# Designing a minibinder for adenine phosphoribosyltransferase

How can a small protein grip a surface where greasy side chains lie right beside charged ones? This site on adenine phosphoribosyltransferase from Bacillota mixes leucine, isoleucine and phenylalanine with acids, a lysine and loop backbone. Covering the nonpolar parts releases water, but any polar group buried along the way needs a new partner.

The target sequence is: MCRVAPEIVKRLPEVDAIVSAEAKGIPLVHEVSRLLGMNYFVARKSIKPYMENPLTVEVESITTQKKQLLCLNGIDAQKIKGKRVALIDDVISTGSSIAALEKLVEKAGGIVAAKAAILAEGDAVNRTDIIYLEELPLFTD

The starting binder, 83 residues long, is: MSFKQLVKKYKRLSKLVKRYEKSDPPLKDYRKLYSRLYRLEMKTKRHEKRNKKFRKKSKKLRKKLHKLRLIVRDMIFFHFLYN

Predicted structure:
């Protein structure tokens, strides 16, 4: 964590807030947010009883055929409105998860200024609209 | 590759994942295991499509392989997060 959070920070453009999805990436996002002195917000995978006026987006998964959901508390959405946002996730692969997170932030009225992860898997390594620290090729021959 | 051969390879790779959880080998070994799991997942997917007799069993095995591959991907992720 000590090495990867500073490396993400170095590569980010100017942003006002961090948004991530639960749960594996939260320790990274917490440290990045601490280093930058700003708030972070976490999208959940289901609507929770404490949420007020939640925003939702469906995430399509080719492998499971189950609809998946990303949800943001309306209170958090209000704090994101008009802000430049960095999206941070553990891995970007097909891009469907990060795209759903982007849609959520845009629904909240935020501006997605960066999309970052530690790992880019497969064809994601060729994307020019993401920041990543390491490649995870599907084939290592 | 027959369905029995796919199951045998799955069991061997599953054992190796459990061993790696304890031994914490170099990142290179995790990357190789990840690729081996992906290859077997794709072979199982092809068997699912081609063989009506074993389609249901092959689909179940492919899903098990996918889960196992994601466990290894988590190990790789946490290697970078905590090392």
């Amino acid at each position: 964590m000590c090495r990867v959070a500073p490396e993400i920070v170095k590569r980010l453009p100017e942003v006002d807030a961090i948004v991530s999805a639960e749960a594996k990436g939260i320790p990274l996002v917490h440290e990045v947010s601490r280093l930058l002195g700003m708030n972070y917000f976490v999208a959940r995978k289901s609507i929770k009883p404490y949420m007020e006026n939640p925003l939702t987006v469906e995430v399509e998964s080719i492998t499971t055929q189950k609809k998946q959901l990303l949800c943001l508390n309306g209170i958090d959405a209000q704090k994101i409105k008009g802000k430049r946002v960095a999206l941070i996730d553990d891995v970007i692969s097909t891009g469907s998860s990060i795209a759903a997170l982007e849609k959520l932030v845009e629904k909240a009225g935020g501006i997605v200024a960066a999309k970052a992860a530690i790992l880019a898997e497969g064809d994601a390594v060729n994307r020019t609209d993401i920041i990543y620290l390491e490649e995870l090729p599907l084939f290592t021959d | 590759m027959s369905f029995k051969q796919l199951v045998k390879k799955y069991k061997r790779l599953s054992k190796l994942v459990k061993r790696y959880e304890k031994s914490d080998p170099p990142l290179k070994d995790y990357r190789k295991l990840y690729s081996r799991l992906y290859r077997l997942e794709m072979k199982t997917k092809r068997h699912e499509k081609r063989n009506k007799k074993f389609r249901k069993k092959s689909k179940k095995l492919r899903k098990k392989l996918h889960k196992l591959r994601l466990i290894v991907r988590d190990m790789i992720f946490f290697h970078f997060l905590y090392n």

The binder meets the target through its second and third helices. Each round makes one or more replacements in the best design so far. All structures and outcomes here are computed, so they describe a model's expectation of binding rather than a measurement.

## Y to A at position 34

What happens when binder Y34 shrinks to alanine? Predicted binding is weaker. The tyrosine hydrogen-bonds to target E121 and rests against both that residue and L136. Alanine has neither the reach nor a polar group to do this, and the model no longer places the binder confidently. Y34 stays.

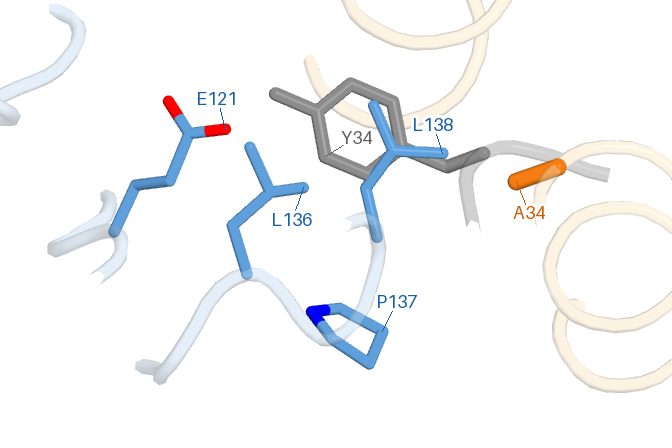
Y to A at position 34 near target E121, L136 and L138, with the old side chain gray, the new one orange and the target's residues blue. In every panel, a dashed line is a polar contact in that particular model; some don't hold up in repeat predictions, and the text doesn't count them.

## Y to F at position 38

Does binder Y38 need its hydroxyl? Replacing it with phenylalanine leaves predicted binding about the same. The ring still lies against target L138 and F139 and adds T140, while binder S35 loses its hydrogen bonds to the target backbone. The hydroxyl appears dispensable, but with no advantage to removing it, Y38 remains.

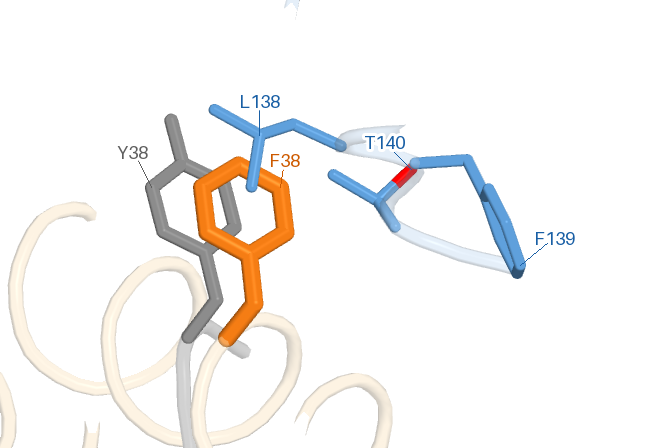
Y to F at position 38, beside target L138, F139 and T140.

## F to H at position 77

How does histidine fare in place of binder F77? The result is a predicted loss. Phenylalanine fits against target K24, D90 and I118, whereas the histidine design has no reliable pose. A smaller, more polar ring may cover the isoleucine and the lysine's carbon chain less well, and the replacement is dropped.

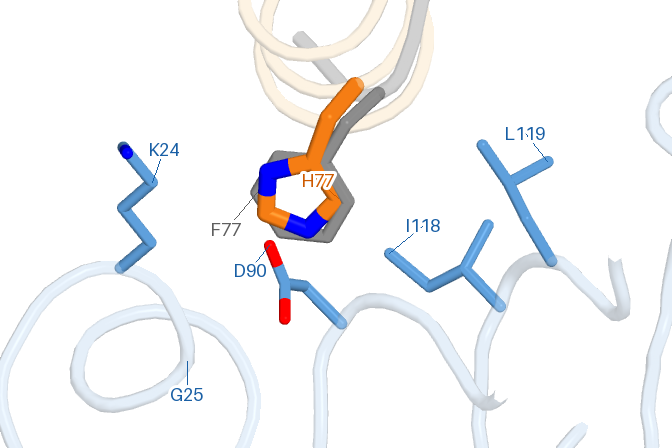
F to H at position 77, among target K24, D90 and I118.

## R to Q at position 69

What if binder R69 becomes glutamine? Predicted binding weakens. Arginine forms a salt bridge with target E121, which the shorter, neutral glutamine cannot reproduce. The complex becomes uncertain in the model, suggesting that this charge pair helps position the binder. R69 is retained.

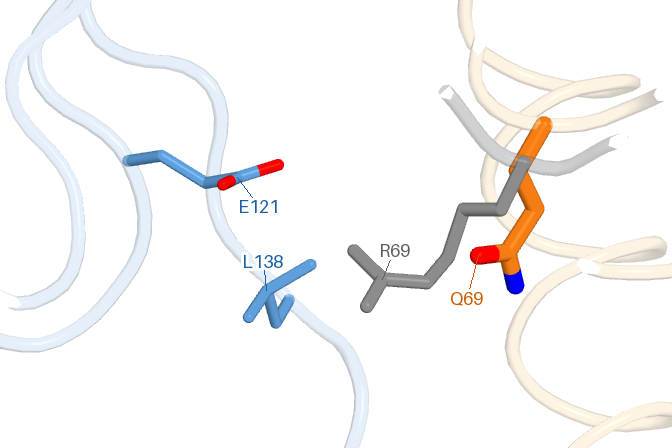
R to Q at position 69, near target E121 and L138.

## F to Y at position 77

What does tyrosine do in place of binder F77? It brings a predicted gain. The ring keeps its contacts with target K24, D90 and I118, and the hydroxyl adds a hydrogen bond to the K24 backbone. Elsewhere, contacts shift and binder S35 loses its bonds to the target backbone.

Taken with the histidine result, this suggests that polarity is useful here when it sits at the tip of a full-sized ring, within reach of a partner. Y77 is carried forward.

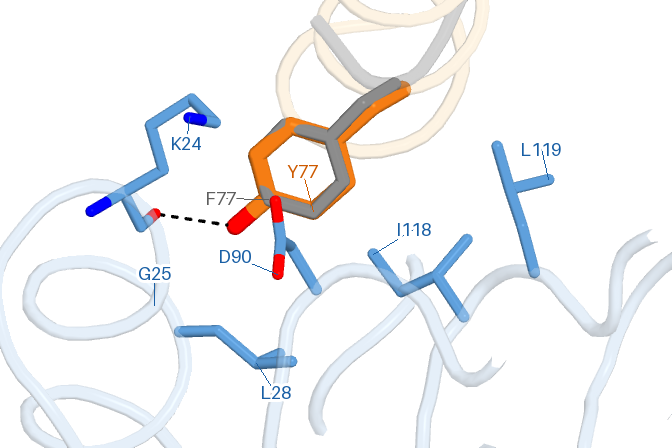
F to Y at position 77, among target K24, D90 and I118.

## Y to H at position 34

And histidine in place of binder Y34? Predicted binding is stronger, and H34 joins the best design so far. Histidine preserves the hydrogen bond to target E121 and the contact with L136, while giving up one with L138. Both rings offer a hydrogen-bond donor that alanine lacks, though the contacts do not show why histidine comes out ahead.

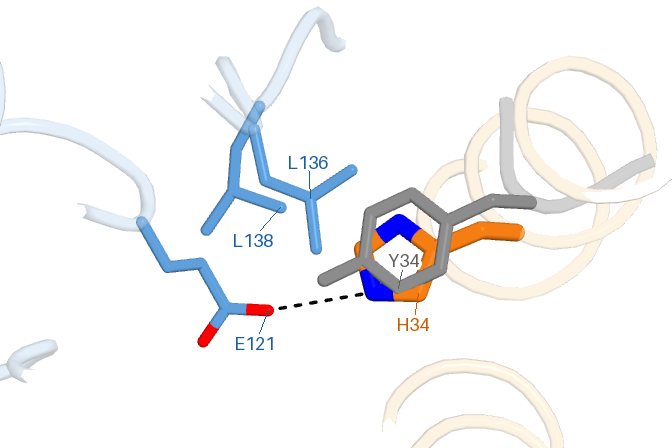
Y to H at position 34, near target E121, L136 and L138.

## F to A at position 80

What follows when binder F80 is cut back to alanine? A predicted loss follows, so F80 stays. Its ring lies across target I118, L119 and E134, while alanine only grazes V4 and I118. Binder L81 picks up contact with I118, apparently too little to make up for the missing nonpolar surface.

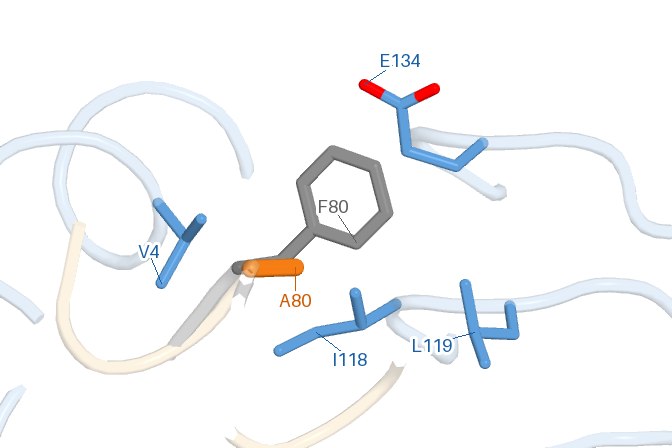
F to A at position 80, near target V4, I118, L119 and E134.

## S to Q at position 35, L to A at 68, D to S at 74

How does the binder respond to Q35, A68 and S74 together? Predicted binding strengthens, and all three are carried forward. S35 has no lasting target contact by this point, but glutamine reaches target F139, touching it and hydrogen-bonding to its backbone. Position 68 makes no steady contact either way.

Binder D74 forms a salt bridge with target K24 but also sits near the like-charged D90. Serine gives up both the attraction and the repulsion while still touching K24. The new hydrogen bond and the relief of repulsion are both plausible contributors, but this round cannot separate them.

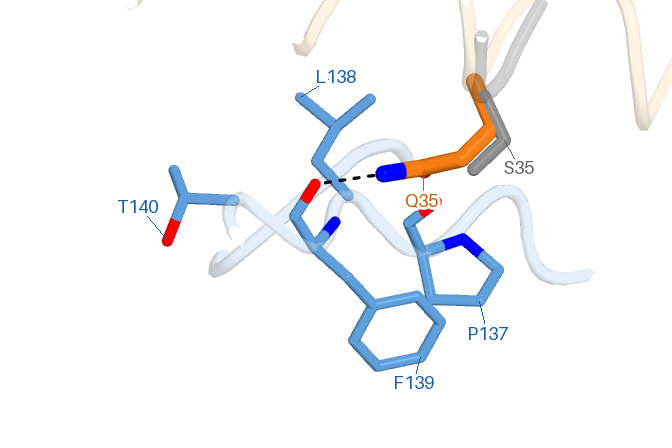
S to Q at position 35, beside the target stretch from P137 to T140.

## K to F at position 63

What does phenylalanine offer in place of binder K63? Predicted binding hardly changes. Lysine just brushes target T63 and T64, and the ring settles against T63. Covering a small, partly polar loop residue seems to be worth little, so K63 remains.

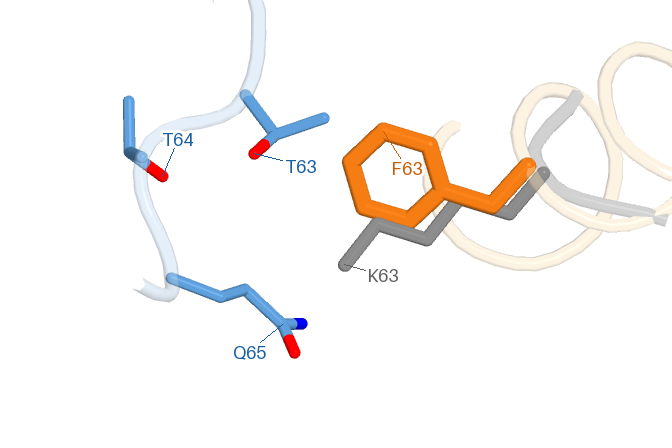
K to F at position 63, near target T63, T64 and Q65.

## H to I at position 66

Suppose binder H66 becomes isoleucine: what then? There is no clear predicted gain or loss. Histidine has no persistent contact in the current design, while isoleucine meets target I62 and T63. An added contact is evidently no guarantee of improvement, and H66 stays.

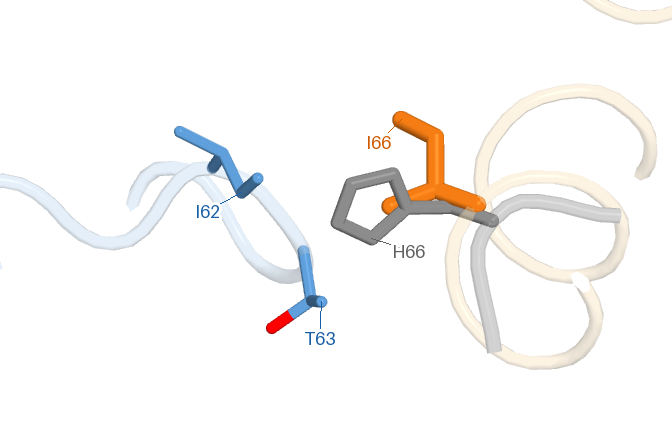
H to I at position 66, beside target I62 and T63.

## F to A at position 80, with Q35, A68 and S74 present

How does alanine at binder position 80 fare in this updated design? The predicted loss is large. Again, contact with target I118, L119 and E134 dwindles to a light touch on V4 and I118. The same direction in both backgrounds supports a real role for the ring in the model, and F80 is kept.

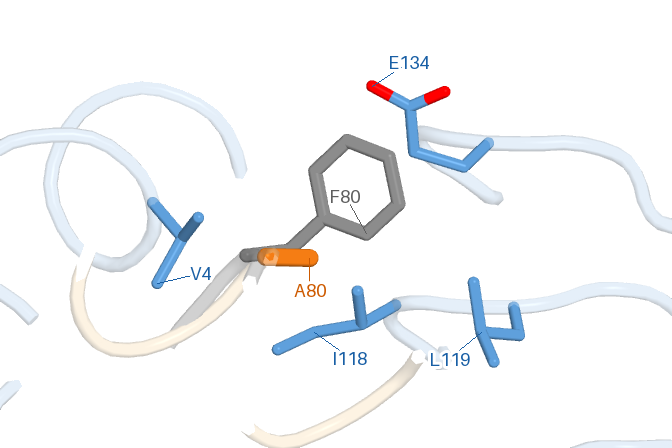
F to A at position 80, with target V4, I118, L119 and E134.

## Q to D at position 35, Y to Q at 38, K to V at 63

What comes of giving the binder D35, Q38 and V63? Predicted binding is weaker, and none is kept. Aspartate still touches target F139 but lacks glutamine's donor group and loses the backbone hydrogen bond. Q38 bonds to that backbone instead and retains contact with L138 and F139, though not T140. V63 makes no steady contact. Losing the ring or adding an acid could each matter, but neither is tested alone.

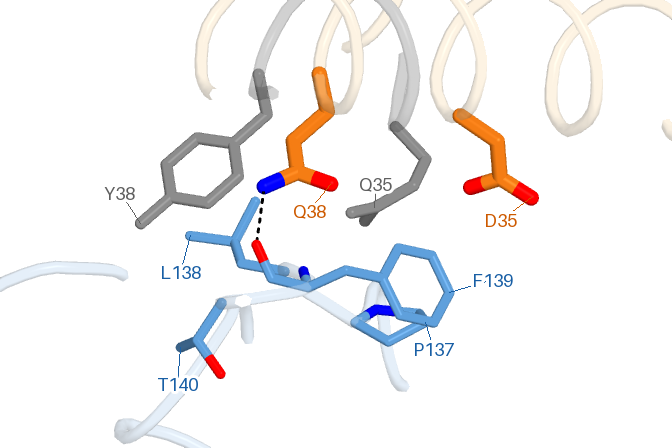
Y to Q at position 38 and Q to D at position 35, beside target P137 to T140.

## K to L at position 63

What about leucine for binder K63? Predicted binding holds level. Like phenylalanine, leucine turns a glancing contact into packing against target T63, with no evident benefit. The lysine stays.

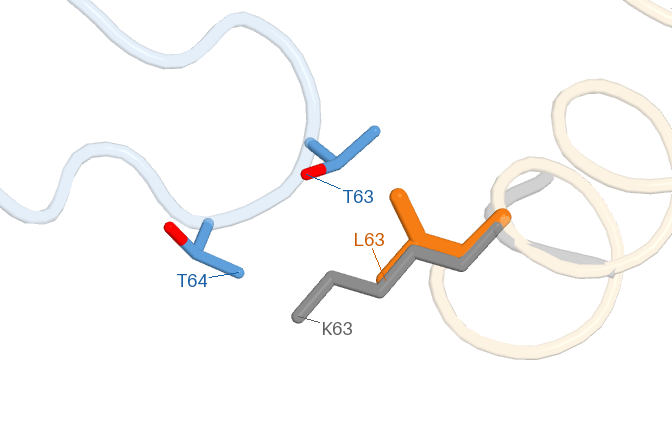
K to L at position 63, near target T63 and T64.

## R to T at position 62

Does it matter if binder R62 becomes threonine? The prediction is essentially unchanged. Arginine only skims target T63 and threonine makes no lasting contact, so there is probably little to lose. R62 remains.

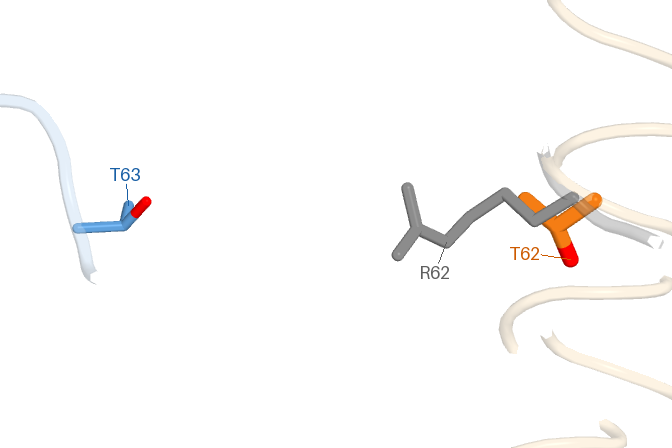
R to T at position 62, near target T63.

## R to K at position 73

Can lysine stand in for binder R73? Predicted binding is far weaker. Arginine forms a salt bridge with target E121 while lying against V91, E121 and L136; with lysine, the model finds no dependable arrangement. Since the charge is preserved, arginine's reach and flat, hydrogen-bonding guanidinium group probably matter. R73 stays.

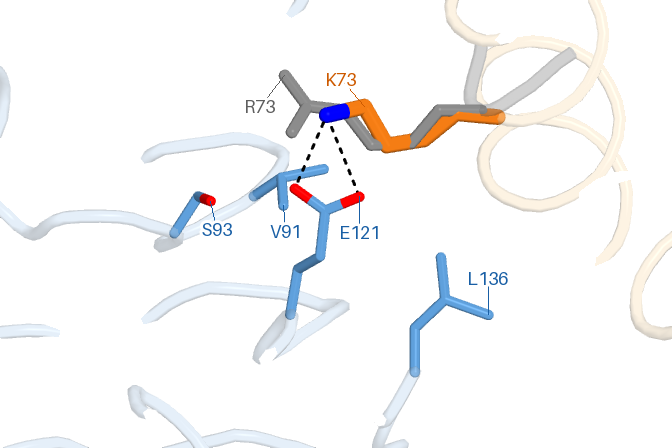
R to K at position 73, among target V91, S93, E121 and L136.

## R to Q at position 39, R to K at 69, F to L at 80

How do binder Q39, K69 and L80 work in combination? They produce a large predicted loss and are discarded. Q39 turns a faint contact into a hydrogen bond with the target F139 backbone, and L80 touches the same target residues as phenylalanine. K69, however, loses the salt bridge to target E121. That is a likely cause, in keeping with the glutamine result at 69, though leucine's smaller surface may also contribute.

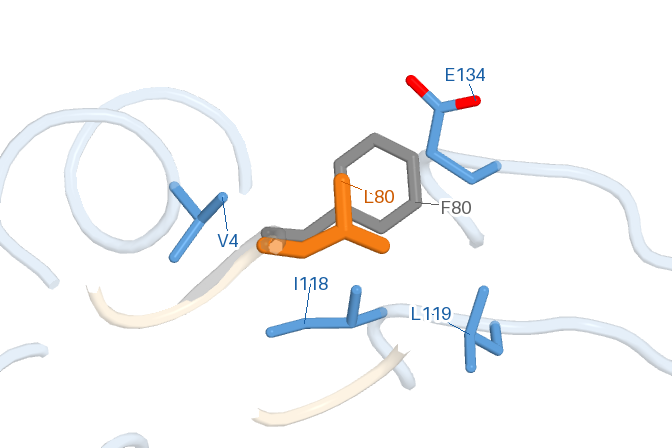
F to L at position 80, near target V4, I118, L119 and E134.

## H to R at position 66, R to K at 69, I to L at 76

What is the effect of R66, K69 and L76 in the binder? Predicted binding falls sharply, so the set is dropped. Beforehand, H66 has no steady contact, R69 pairs with target E121, and I76 rests on target L119 and L136. Afterwards, the pose is too uncertain to read. K69 is again a suspect, but leucine's different branching or the added charge at 66 cannot be excluded.

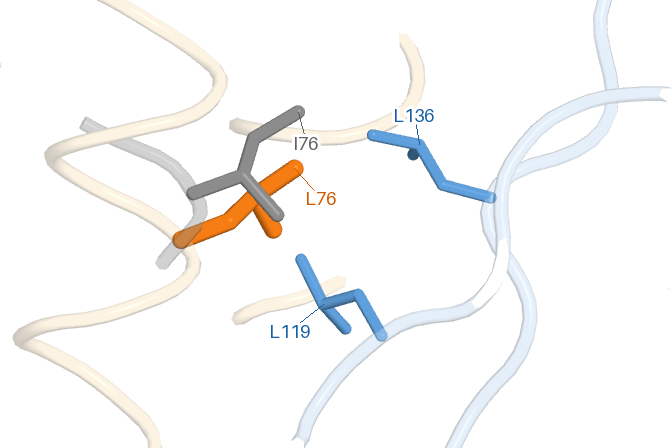
I to L at position 76, beside target L119 and L136.

## Q to H at position 35, F to Q at 80, L to I at 81

Where do binder H35, Q80 and I81 lead? They lead to much weaker predicted binding and are not kept. The original residues engage target F139, the I118 and L119 patch, and C2 and L28, respectively; the variant cannot be placed with confidence. Polar glutamine seems a poor match for the patch under position 80, but the blame cannot be assigned to one replacement.

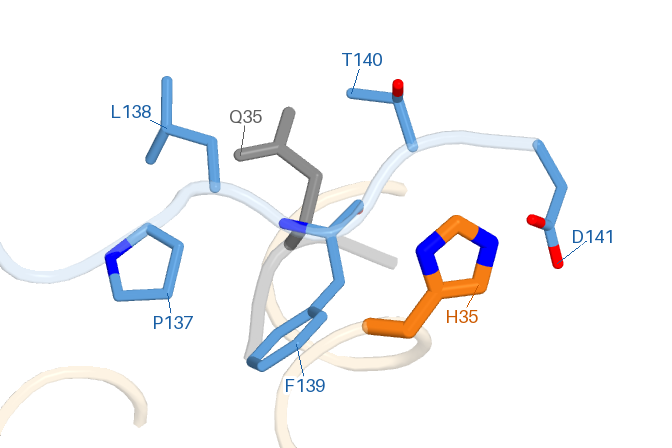
Q to H at position 35, beside the target stretch from P137 to D141.

## The resulting design

The best design overall carries H34, Q35, A68, S74 and Y77. Its predicted binding is far stronger than that of the starting binder, and its interface is modelled with confidence.

Its sequence is: MSFKQLVKKYKRLSKLVKRYEKSDPPLKDYRKLHQRLYRLEMKTKRHEKRNKKFRKKSKKLRKKLHKARLIVRSMIYFHFLYN

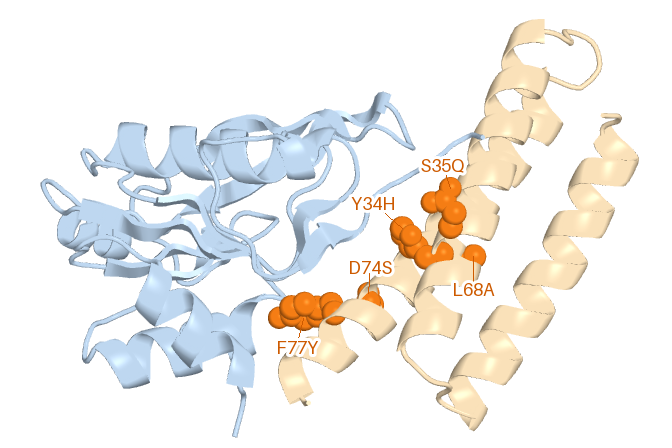
The whole final complex, with the target pale blue, the binder pale orange and side chains that differ from the start as orange spheres.

## What this target wants

The predictions favor surrounding target E121 with binder arginines at 69 and 73 and a hydrogen-bonding ring at 34, where histidine does best of those tried. Beside these, they favor a large nonpolar side chain at binder position 80 to cover target I118 and L119, and tyrosine at 77 to combine packing with a bond to the target K24 backbone.

Along the target's tail, either tyrosine or phenylalanine serves at binder position 38. Glutamine at 35 and neutral serine at 74 are favored as part of a group with A68. Binder R31 pairs with target E134, and I76 and L81 add nonpolar contact, though none of these three is tested alone.

The predictions argue against alanine at binder positions 34 or 80, histidine at 77, glutamine at 69 and lysine at 73, with lysine at 69 also suspect. Extra packing against the target's T63 loop, from binder positions 63 or 66, brings no clear predicted benefit.